# Antibody substitutions against an EthD domain-containing protein

The target was an EthD domain-containing protein from Nocardioides: MFRLTVQYDVPSDPATFDTQYFSQHVPLCASIPGLQATTFSKPRVVGPGTAPYLVAELDFEDVDSFKAAMASPEMGAVAADADTLPAGRVMFTGQLSDG

Starting Fv, numbered sequentially along each chain: VH: EVQLVQSGPELKKPGASVKVSCKASGYTSTIGVVNWVRQAPGQGLEWMGWIMLYDGDTTYADDFKGRFVFSLDTSVSTAYLQISSLKAEDTAVYYCERDDRYPNWGQGTLVTVSS VL: DIQVTQSPSSLSASVGDRVTITCITSTDSGKNLNWYQQKPGKVPKLLISGASNLQPGVPSRFSGSGSGTDFTLTISSLQPEDVATYYCLQYKETPRTFGQGTKVEIK

This is the structural model for those sequences.
């Protein structure tokens, strides 16, 4: 499995962010080619430090499937919509392993 | 609207090299690819491959593995296609294009390879 | 590699006619198919992405349908400015593959 992780900063208006994210943004993700799983969490920090407001995890079979998705019109629409969200974000990818 | 502006036409002899540029106006996103597409005179469109904006990784169709090299210079928002050891059959219009976030085509670059 | 068979290779129709162009992919391509228009002497232009999503500024007489292996571009009422070669492109897998094109002309 190959994962795209998106972490969102705490928005100034969480209720507005949540409405836009789950009613508008997430449905666009359903069309991403090769997407096998999408999961969401609102994490809490354990100990000192800060946590992002929301974490999205998008799983693909392998890196080639992820790259095909990254090249797709569907991912392009998701990226364009993400820029309208009222929170900053950071994204990173990785090959999943059992440890 | 994001525009893709390509370098001008090239007239080359067999065995030479050419480097075609494709400059994007404005946006600096790391999401998506630049596709390269060939159209020989009077022929259809042929996908050559892409370069991933995220990490510069390349994928080539089988017929374009070898003499064709894609590259990026993100500091000037420009993708490049380099063709080495030019052959007469390389005569074509070469397009850069995107169909992801900012769908558009470059205006094309005619490369003519003639003795 | 996914083979793409586009038909017909050319057609001639009258203004106002309904025109249908078909692409068949050798392997299930989901909805991962684009349609492009290339007018004579011009660069290609994306008309439809994802089998059926009409691009901004494209006239509503253009529509796309299908999924899996069978895809259709329809022009409901052909206009003089629709004289072009039309291409489909599958983007389910690499290498991406274009259909051979359909040249549309006015009688």
């Amino acid at each position: 499995m190959f994962r795209l992780t998106v972490q969102y900063d705490v928005p100034s208006d969480p209720a507005t962010f949540d409405t836009q994210y789950f009613s508008q943004h997430v449905p666009l993700c359903a069309s991403i080619p090769g997407l096998q799983a999408t999961t969401f969490s609102k994490p809490r920090v354990v100990g000192p430090g800060t946590a992002p407001y929301l974490v999205a995890e998008l799983d693909f079979e392998d890196v080639d499937s992820f790259k095909a998705a990254m090249a797709s019109p569907e991912m392009g629409a998701v990226a364009a919509d993400a820029d309208t969200l009222p929170a900053g974000r950071v994204m990173f990818t990785g090959q999943l392993s059992d440890g | 609207e994001v525009q893709l502006v390509q370098s001008g036409p090239e007239l080359k002899k067999p065995g030479a090299s050419v480097k075609v540029s494709c400059k994007a106006s404005g946006y600096t996103s790391t999401i998506g690819v630049v596709n390269w597409v060939r159209q020989a005179p009077g022929q259809g469109l042929e996908w050559m491959g892409w370069i991933m904006l995220y990490d510069g990784d390349t994928t080539y169709a089988d017929d374009f593995k070898g003499r064709f090299v894609f590259s990026l210079d993100t500091s000037v928002s420009t993708a490049y296609l380099q063709i080495s050891s030019l052959k007469a059959e390389d005569t074509a219009v070469y397009y850069c294009e995107r169909d992801d976030r900012y769908p558009n085509w470059g205006q094309g670059t005619l490369v003519t390879v003639s003795s | 590699d996914i083979q793409v068979t586009q038909s017909p290779s050319s057609l001639s129709a009258s203004v106002g006619d309904r025109v249908t162009i078909t692409c068949i992919t050798s392997t299930d391509s989901g909805k991962n198919l684009n349609w492009y228009q290339q007018k004579p002497g011009k660069v290609p232009k994306l008309l439809i992405s994802g089998a059926s999503n009409l691009q901004p500024g494209v006239p509503s007489r253009f529509s796309g349908s299908g999924s899996g292996t069978d895809f259709t571009l329809t022009i409901s009422s052909l206009q003089p400015e629709d004289v072009a070669t039309y291409y489909c492109l599958q983007y389910k897998e690499t290498p991406r593959t274009f259909g051979q094109g359909t040249k549309v002309e006015i009688k």

All structures and binding effects here are computed estimates that only experiments could confirm.

## VH Tyr54Thr/Asp57Met and VL Asn34Lys

VH Tyr54 lay against target Met70, VH Asp57 formed a salt bridge with target Lys67, and VL Asn34 grazed target Pro73. Replacing all three was predicted to be strongly deleterious. No reliable binding arrangement emerged. Losing an aromatic ring and a charge pair could both have mattered, as could the added lysine.

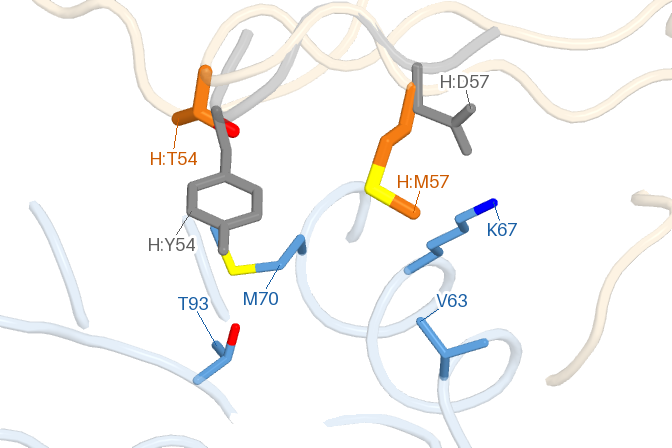
VH Tyr54Thr/Asp57Met near target Val63, Lys67, Met70 and Thr93, with old side chains gray, new ones orange and target residues blue. Only one of the repeated predictions is pictured each time, with dashes for its possible hydrogen bonds; the text goes by what most predictions agree on, which may be fewer bonds.

## VH Asp57Glu

VH Asp57 both rested against target Lys67 and paired with its charge. Lengthening it to glutamate was expected to give a weaker binder than the start. The salt bridge survived but the packing did not, suggesting that the shorter acid fitted better.

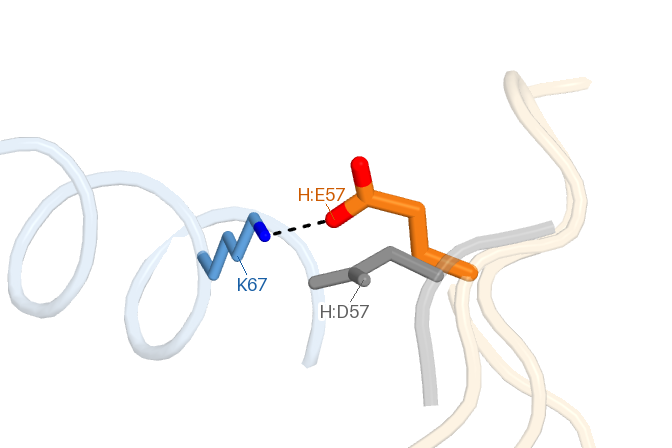
VH Asp57Glu beside target Lys67.

## VH Thr58Pro

VH Thr58, in CDR-H2, had no lasting contact with the target. The proline variant came out ahead in the prediction and became the best design so far. Proline made no steady contact either, so any benefit was probably indirect, perhaps from stiffening the backbone next to VH Asp57.

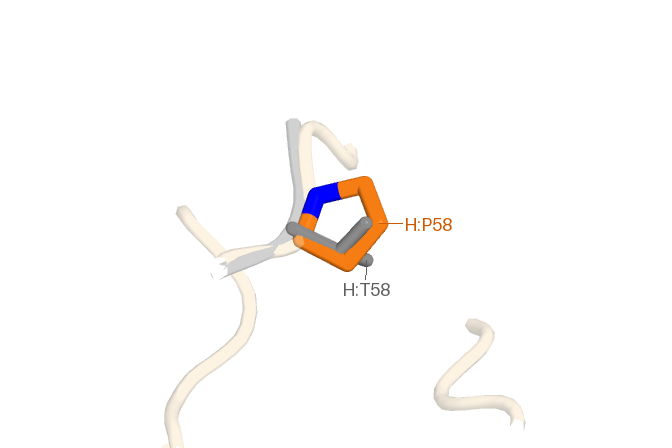
VH Thr58Pro, with no target residue near enough to draw.

## VH Asp99Tyr and VL Glu93Gln

VH Asp99 sat against target Pro73, while VL Glu93 had no regular partner on the target. Together the substitutions were predicted to be harmful and were dropped. The tyrosine still touched Pro73 and the glutamine found no partner, so the contacts left the decline unexplained.

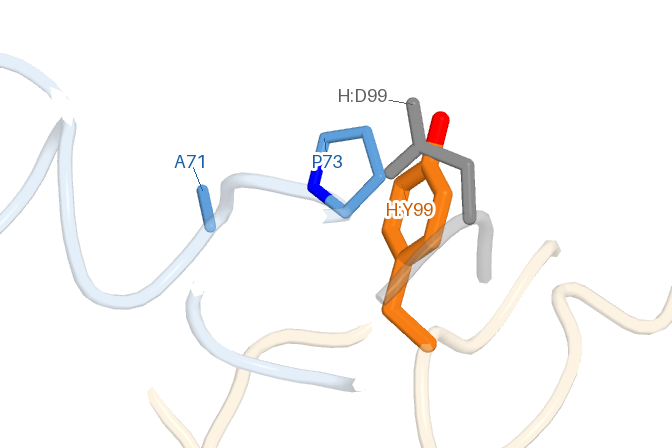
VH Asp99Tyr near target Ala71 and Pro73, with the old binder laid onto the new pose.

## VH Tyr27Leu and VL Tyr91Phe/Arg96Val

VH Tyr27 brushed target Asp83. VL Tyr91 lay along target Ser72, Pro73 and Glu74, hydrogen bonding to the last, and VL Arg96 bonded to the backbone of target Ala71. This variant was much less likely to bind, by the model.

The pose shifted: VL Phe91 now met target Pro33, Ala68 and Ser72, the leucine and valine made no steady contact, and VH Arg101 lost its salt bridge to target Asp83. The new side chains cannot hydrogen bond, which may have unmoored the original arrangement.

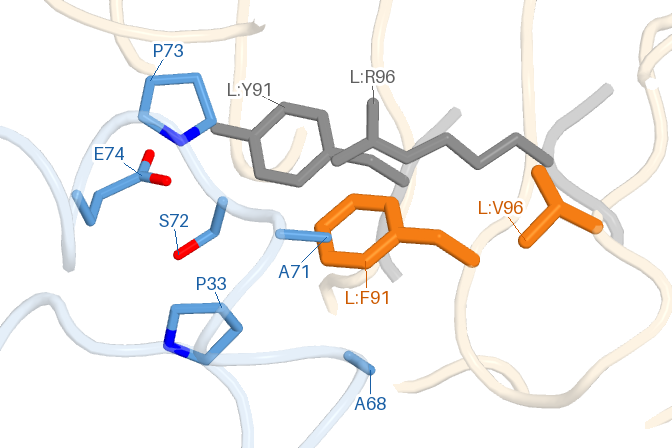
VL Tyr91Phe/Arg96Val with target Pro33, Ala68, Ala71, Ser72, Pro73 and Glu74.

## VH Thr30Ala/Asp99Tyr and VL Asn32Glu

VH Thr30 made no consistent contact, VH Asp99 touched target Pro73, and VL Asn32 touched target Pro33. The combination was expected to be a stronger binder and was carried forward, along with VH Pro58.

VH Tyr99 now spread over target Ala71, Ser72 and Pro73, VH Ala30 grazed target Met70, and VL Glu32 stayed on Pro33. Elsewhere, VH Asp55 gained a salt bridge and VH Tyr54 gained packing with target Lys67, while VL Arg96 settled against Ala71. Broader coverage plausibly helped, but the same tyrosine had just appeared in a losing variant, so it could not take sole credit.

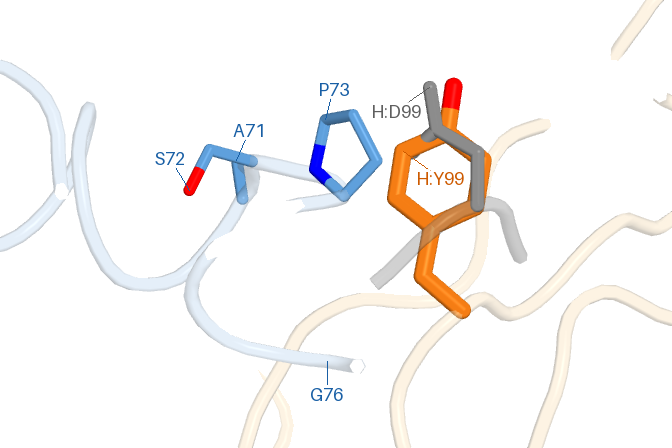
VH Asp99Tyr with target Ala71, Ser72, Pro73 and Gly76, the old binder overlaid on the new pose.

## VH Val33Tyr/Asp100Ser and VL Tyr91His

VH Val33 rested on target Ala71, and VH Asp100 skimmed target Gly76, Ala79 and Ala80. VL Tyr91 covered target Pro73 and Glu74, bonding to the latter. The variant fell far behind the best design so far in the prediction. It had no dependable pose; crowding at Ala71 or loss of the Glu74 bond were possible causes.

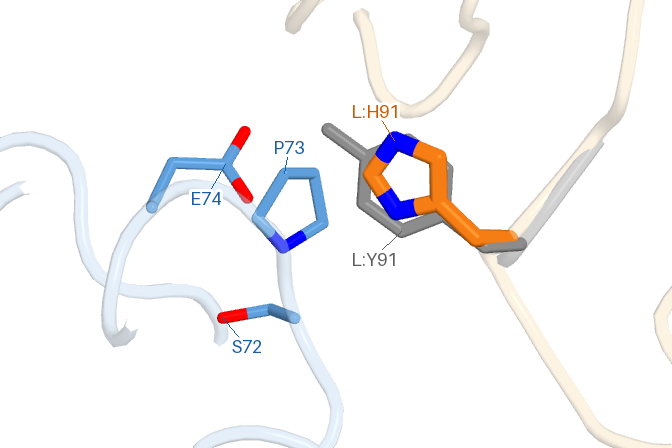
VL Tyr91His with target Ser72, Pro73 and Glu74, the variant laid onto the earlier design's pose.

## VH Gly56Phe/Arg101Leu

VH Gly56 had no stable target contact, and VH Arg101 by now only grazed target Ala80 and Asp83. The pair was predicted to be beneficial, making this the best design so far. Neither new side chain touched the target consistently, so the contacts did not explain the gain, though the arginine was apparently dispensable here.

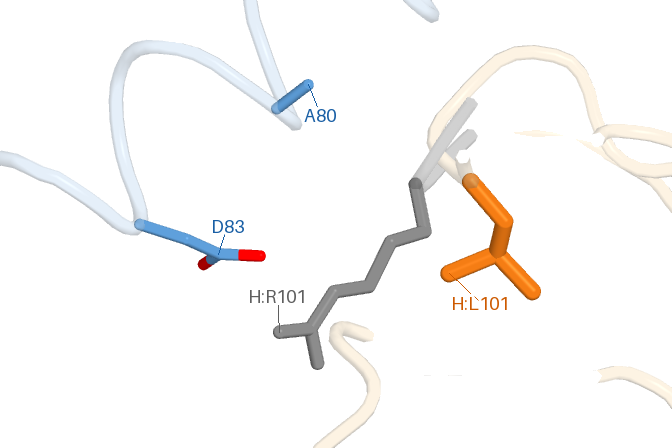
VH Arg101Leu near target Ala80 and Asp83.

## VH Ala30Tyr/Val33Pro and VL Ser49Asp

VH Ala30 lightly touched target Met70, VH Val33 met target Ala71, and the framework residue VL Ser49 met target Pro73. Changing them was expected to give a much weaker binder.

The proline and aspartate kept those partners, while the tyrosine had none. Although VH Tyr54 gained a hydrogen bond to target Thr93, VH Ile31 came away from target Met75, Ala79 and Met91. A reshaped CDR-H1 may have pulled it off this hydrophobic patch.

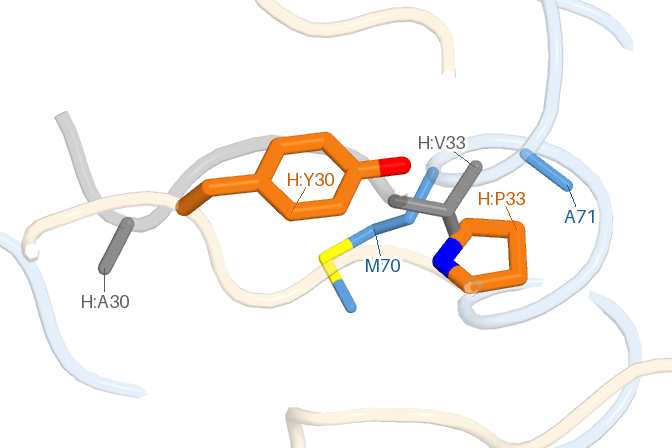
VH Ala30Tyr/Val33Pro beside target Met70 and Ala71.

## VH Ala30Phe/Asp57Tyr and VL Arg96Val

VH Ala30 brushed target Met70, VH Asp57 paired with target Lys67, and VL Arg96 leaned on target Ala71 and bonded to its backbone. The variant came out behind in the prediction. The phenylalanine still only brushed Met70, and the tyrosine and valine made no lasting contact. The lost polar links probably outweighed new contacts between VH Tyr54 and target Thr93.

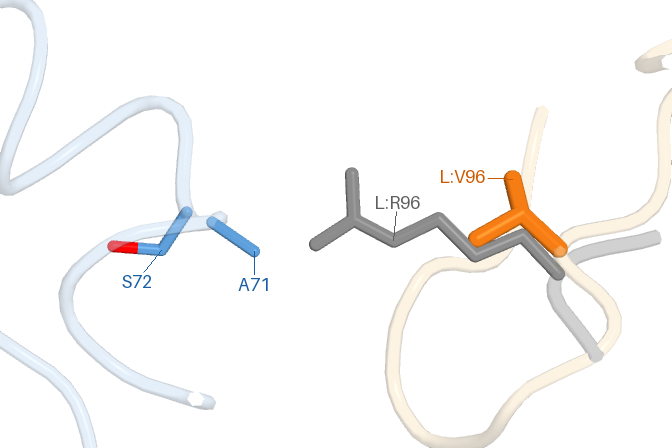
VL Arg96Val near target Ala71 and Ser72.

## VH Val33Phe and VL Asn34Phe

VH Val33 packed against target Ala71, and VL Asn34 just reached target Pro73. Putting phenylalanine at both was predicted to be very harmful. The rings did contact those residues, and VH Trp50 and Tyr54 reached target Ala68 and Thr93, respectively. However, VH Ile31 again left target Met75, Ala79 and Met91, suggesting that the added bulk displaced it.

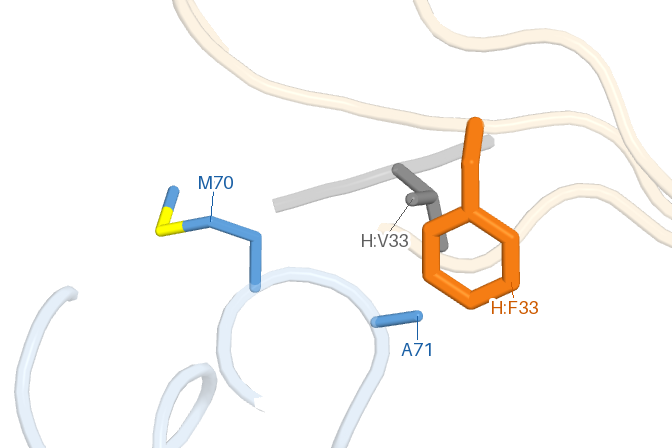
VH Val33Phe beside target Met70 and Ala71.

## VH Tyr99Leu

VH Tyr99 spanned target Ala71, Ser72 and Pro73. With leucine there, the design was less likely to bind, by the model. Leucine reached only Pro73, and VH Tyr54 lost touch with target Met70. This single substitution suggested that the ring's broad surface mattered more than hydrophobicity alone.

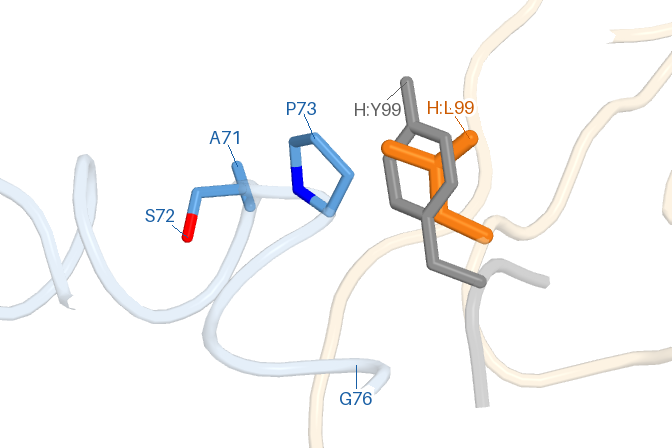
VH Tyr99Leu with target Ala71, Ser72, Pro73 and Gly76.

## VH Asp57Ser/Asp100Tyr

VH Asp57 held its salt bridge to target Lys67, and VH Asp100 lay on target Gly76. The double substitution was predicted to be strongly deleterious.

Serine kept a hydrogen bond to Lys67, and tyrosine met target Ala80 and bonded to target Asp83. Yet contacts disappeared between VH Ile31 and target Met75, VH Tyr54 and Lys67, and VH Tyr99 and target Ser72. The gains apparently could not repay the missing charge pair and looser central packing.

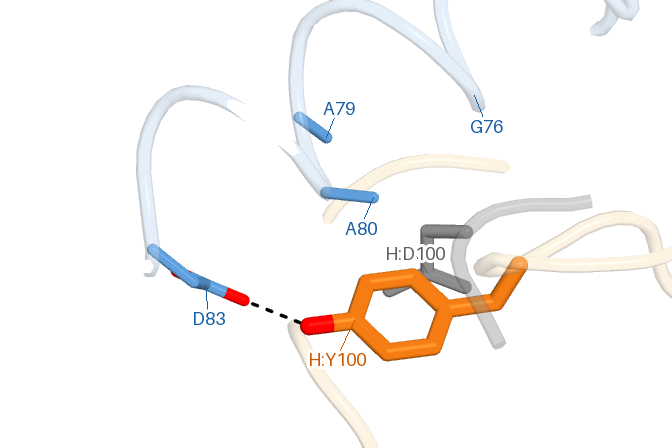
VH Asp100Tyr with target Gly76, Ala79, Ala80 and Asp83.

## VL Glu32Gln

VL Glu32 rested against target Pro33. Swapping its acid for an amide was predicted to be neutral, and glutamate was retained. Glutamine made the same contact, so this spot seemed not to depend on charge.

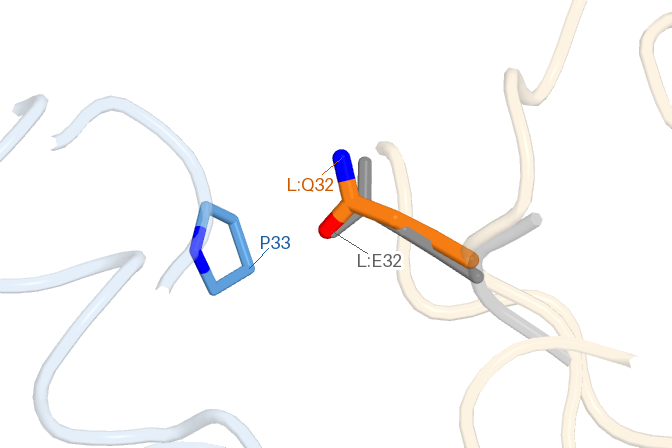
VL Glu32Gln beside target Pro33.

## VH Met52Ile/Tyr99Met and VL Arg96Trp

VH Met52 lay across target Lys67 and Met70, VH Tyr99 covered target Ala71 through Pro73, and VL Arg96 touched and bonded to Ala71. The variant was expected to be a far weaker binder.

Isoleucine kept only Lys67, methionine kept only Pro73, and tryptophan touched Ala71 without the backbone bond. VH Tyr54 traded Lys67 for target Thr93. These losses probably added up.

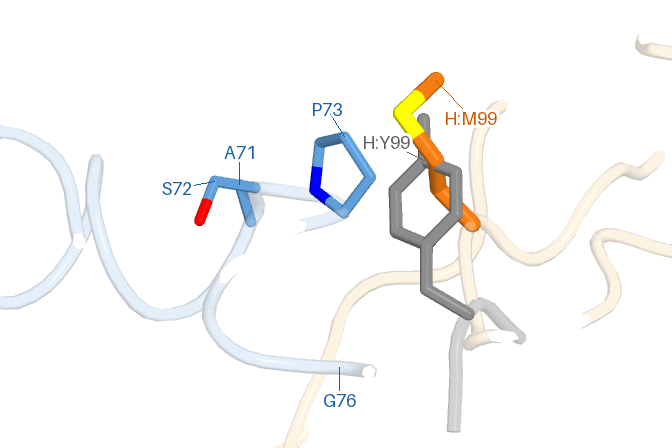
VH Tyr99Met with target Ala71, Ser72, Pro73 and Gly76.

## VH Phe56Gly/Tyr99Met

VH Phe56 had no steady target partner, whereas VH Tyr99 covered target Ala71, Ser72 and Pro73. The pair was predicted to be harmful.

Glycine made no contact, and methionine again held only Pro73. VH Leu101 reached target Gly76, Ala79 and Ala80, but VH Ile31, VH Asp100 and VL Arg96 all lost packing. The result echoed the leucine variant at VH 99, although restoring glycine may also have contributed.

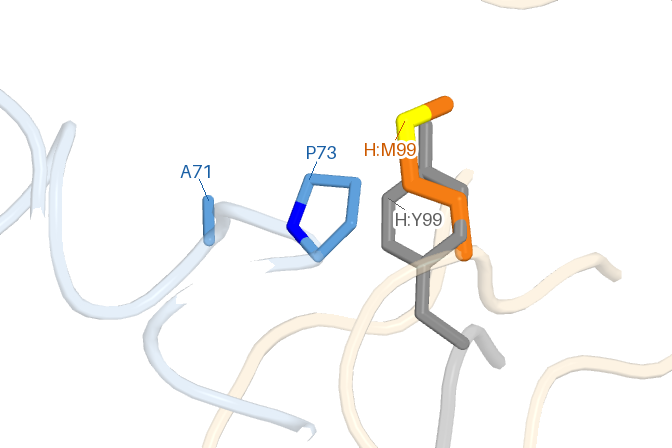
VH Tyr99Met near target Ala71 and Pro73, with the old binder superimposed on the new pose.

## VH Tyr54Ile/Asp55Glu and VL Gly50Asp

VH Tyr54 nestled against target Phe66, Lys67 and Met70, VH Asp55 paired with Lys67, and VL Gly50 grazed target Glu74. This variant came out far behind in the prediction.

Isoleucine kept Phe66 and Met70, but neither VH Glu55 nor VH Asp57 bridged to Lys67. VL Asp50 put a negative charge against Glu74. Lost attraction and added repulsion likely outweighed VH Phe56's new packing on target Val63 and Phe66 and VH Tyr27's bond to target Asp83.

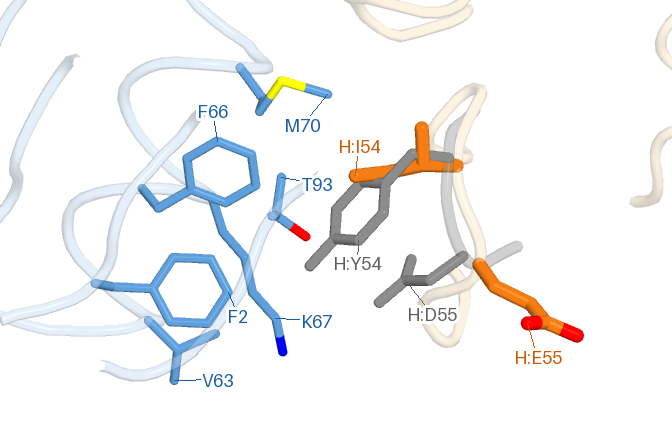
VH Tyr54Ile/Asp55Glu with target Phe2, Val63, Phe66, Lys67, Met70 and Thr93.

## What the predictions favor for this target

The best design overall carried VH Thr30Ala/Gly56Phe/Thr58Pro/Asp99Tyr/Arg101Leu and VL Asn32Glu. It was expected to be a much stronger binder than the start, with a confidently modelled interface.

Its sequences: VH: EVQLVQSGPELKKPGASVKVSCKASGYTSAIGVVNWVRQAPGQGLEWMGWIMLYDFDPTYADDFKGRFVFSLDTSVSTAYLQISSLKAEDTAVYYCERYDLYPNWGQGTLVTVSS VL: DIQVTQSPSSLSASVGDRVTITCITSTDSGKELNWYQQKPGKVPKLLISGASNLQPGVPSRFSGSGSGTDFTLTISSLQPEDVATYYCLQYKETPRTFGQGTKVEIK

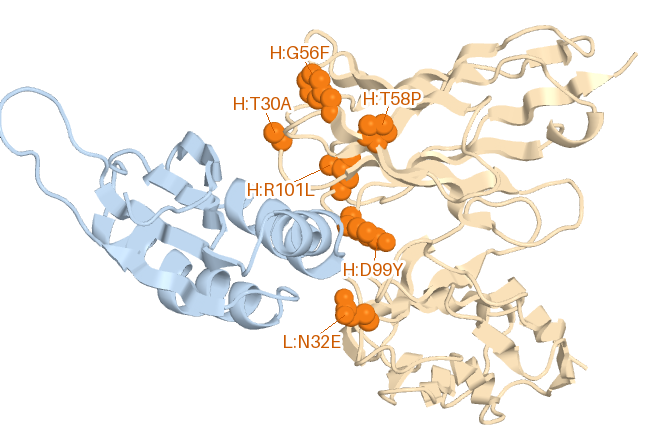
The final complex, with the target pale blue, the binder pale orange and side chains that differ from the start as orange spheres.

The predictions favored a close grip on the target from Phe66 to Gly76. Target Lys67 suited short acids at VH 55 and 57, with VH Met52 and Tyr54 packing over it and target Met70. Hydrophobic VH Ile31 covered target Met70, Met75, Ala79 and Met91.

Target Ala71 suited a compact valine at VH 33, alongside VH Trp50, with VL Arg96 donating a hydrogen bond to its backbone. A broad aromatic ring at VH 99 covered target Ala71 through Pro73, while VL Tyr91 supplied packing and a hydroxyl for target Glu74. VL 32 accepted an acid or an amide, and proline was favored at VH 58 despite making no steady contact.

The predictions argued against lengthening or neutralizing VH Asp57, putting an aliphatic side chain at VH 99, adding bulk or proline at VH 33, removing the hydrogen bonds of VL Tyr91 and Arg96, and placing an acid beside target Glu74. Only the longer acid at VH 57 and leucine at VH 99 were tested alone, so the other cautions are less certain.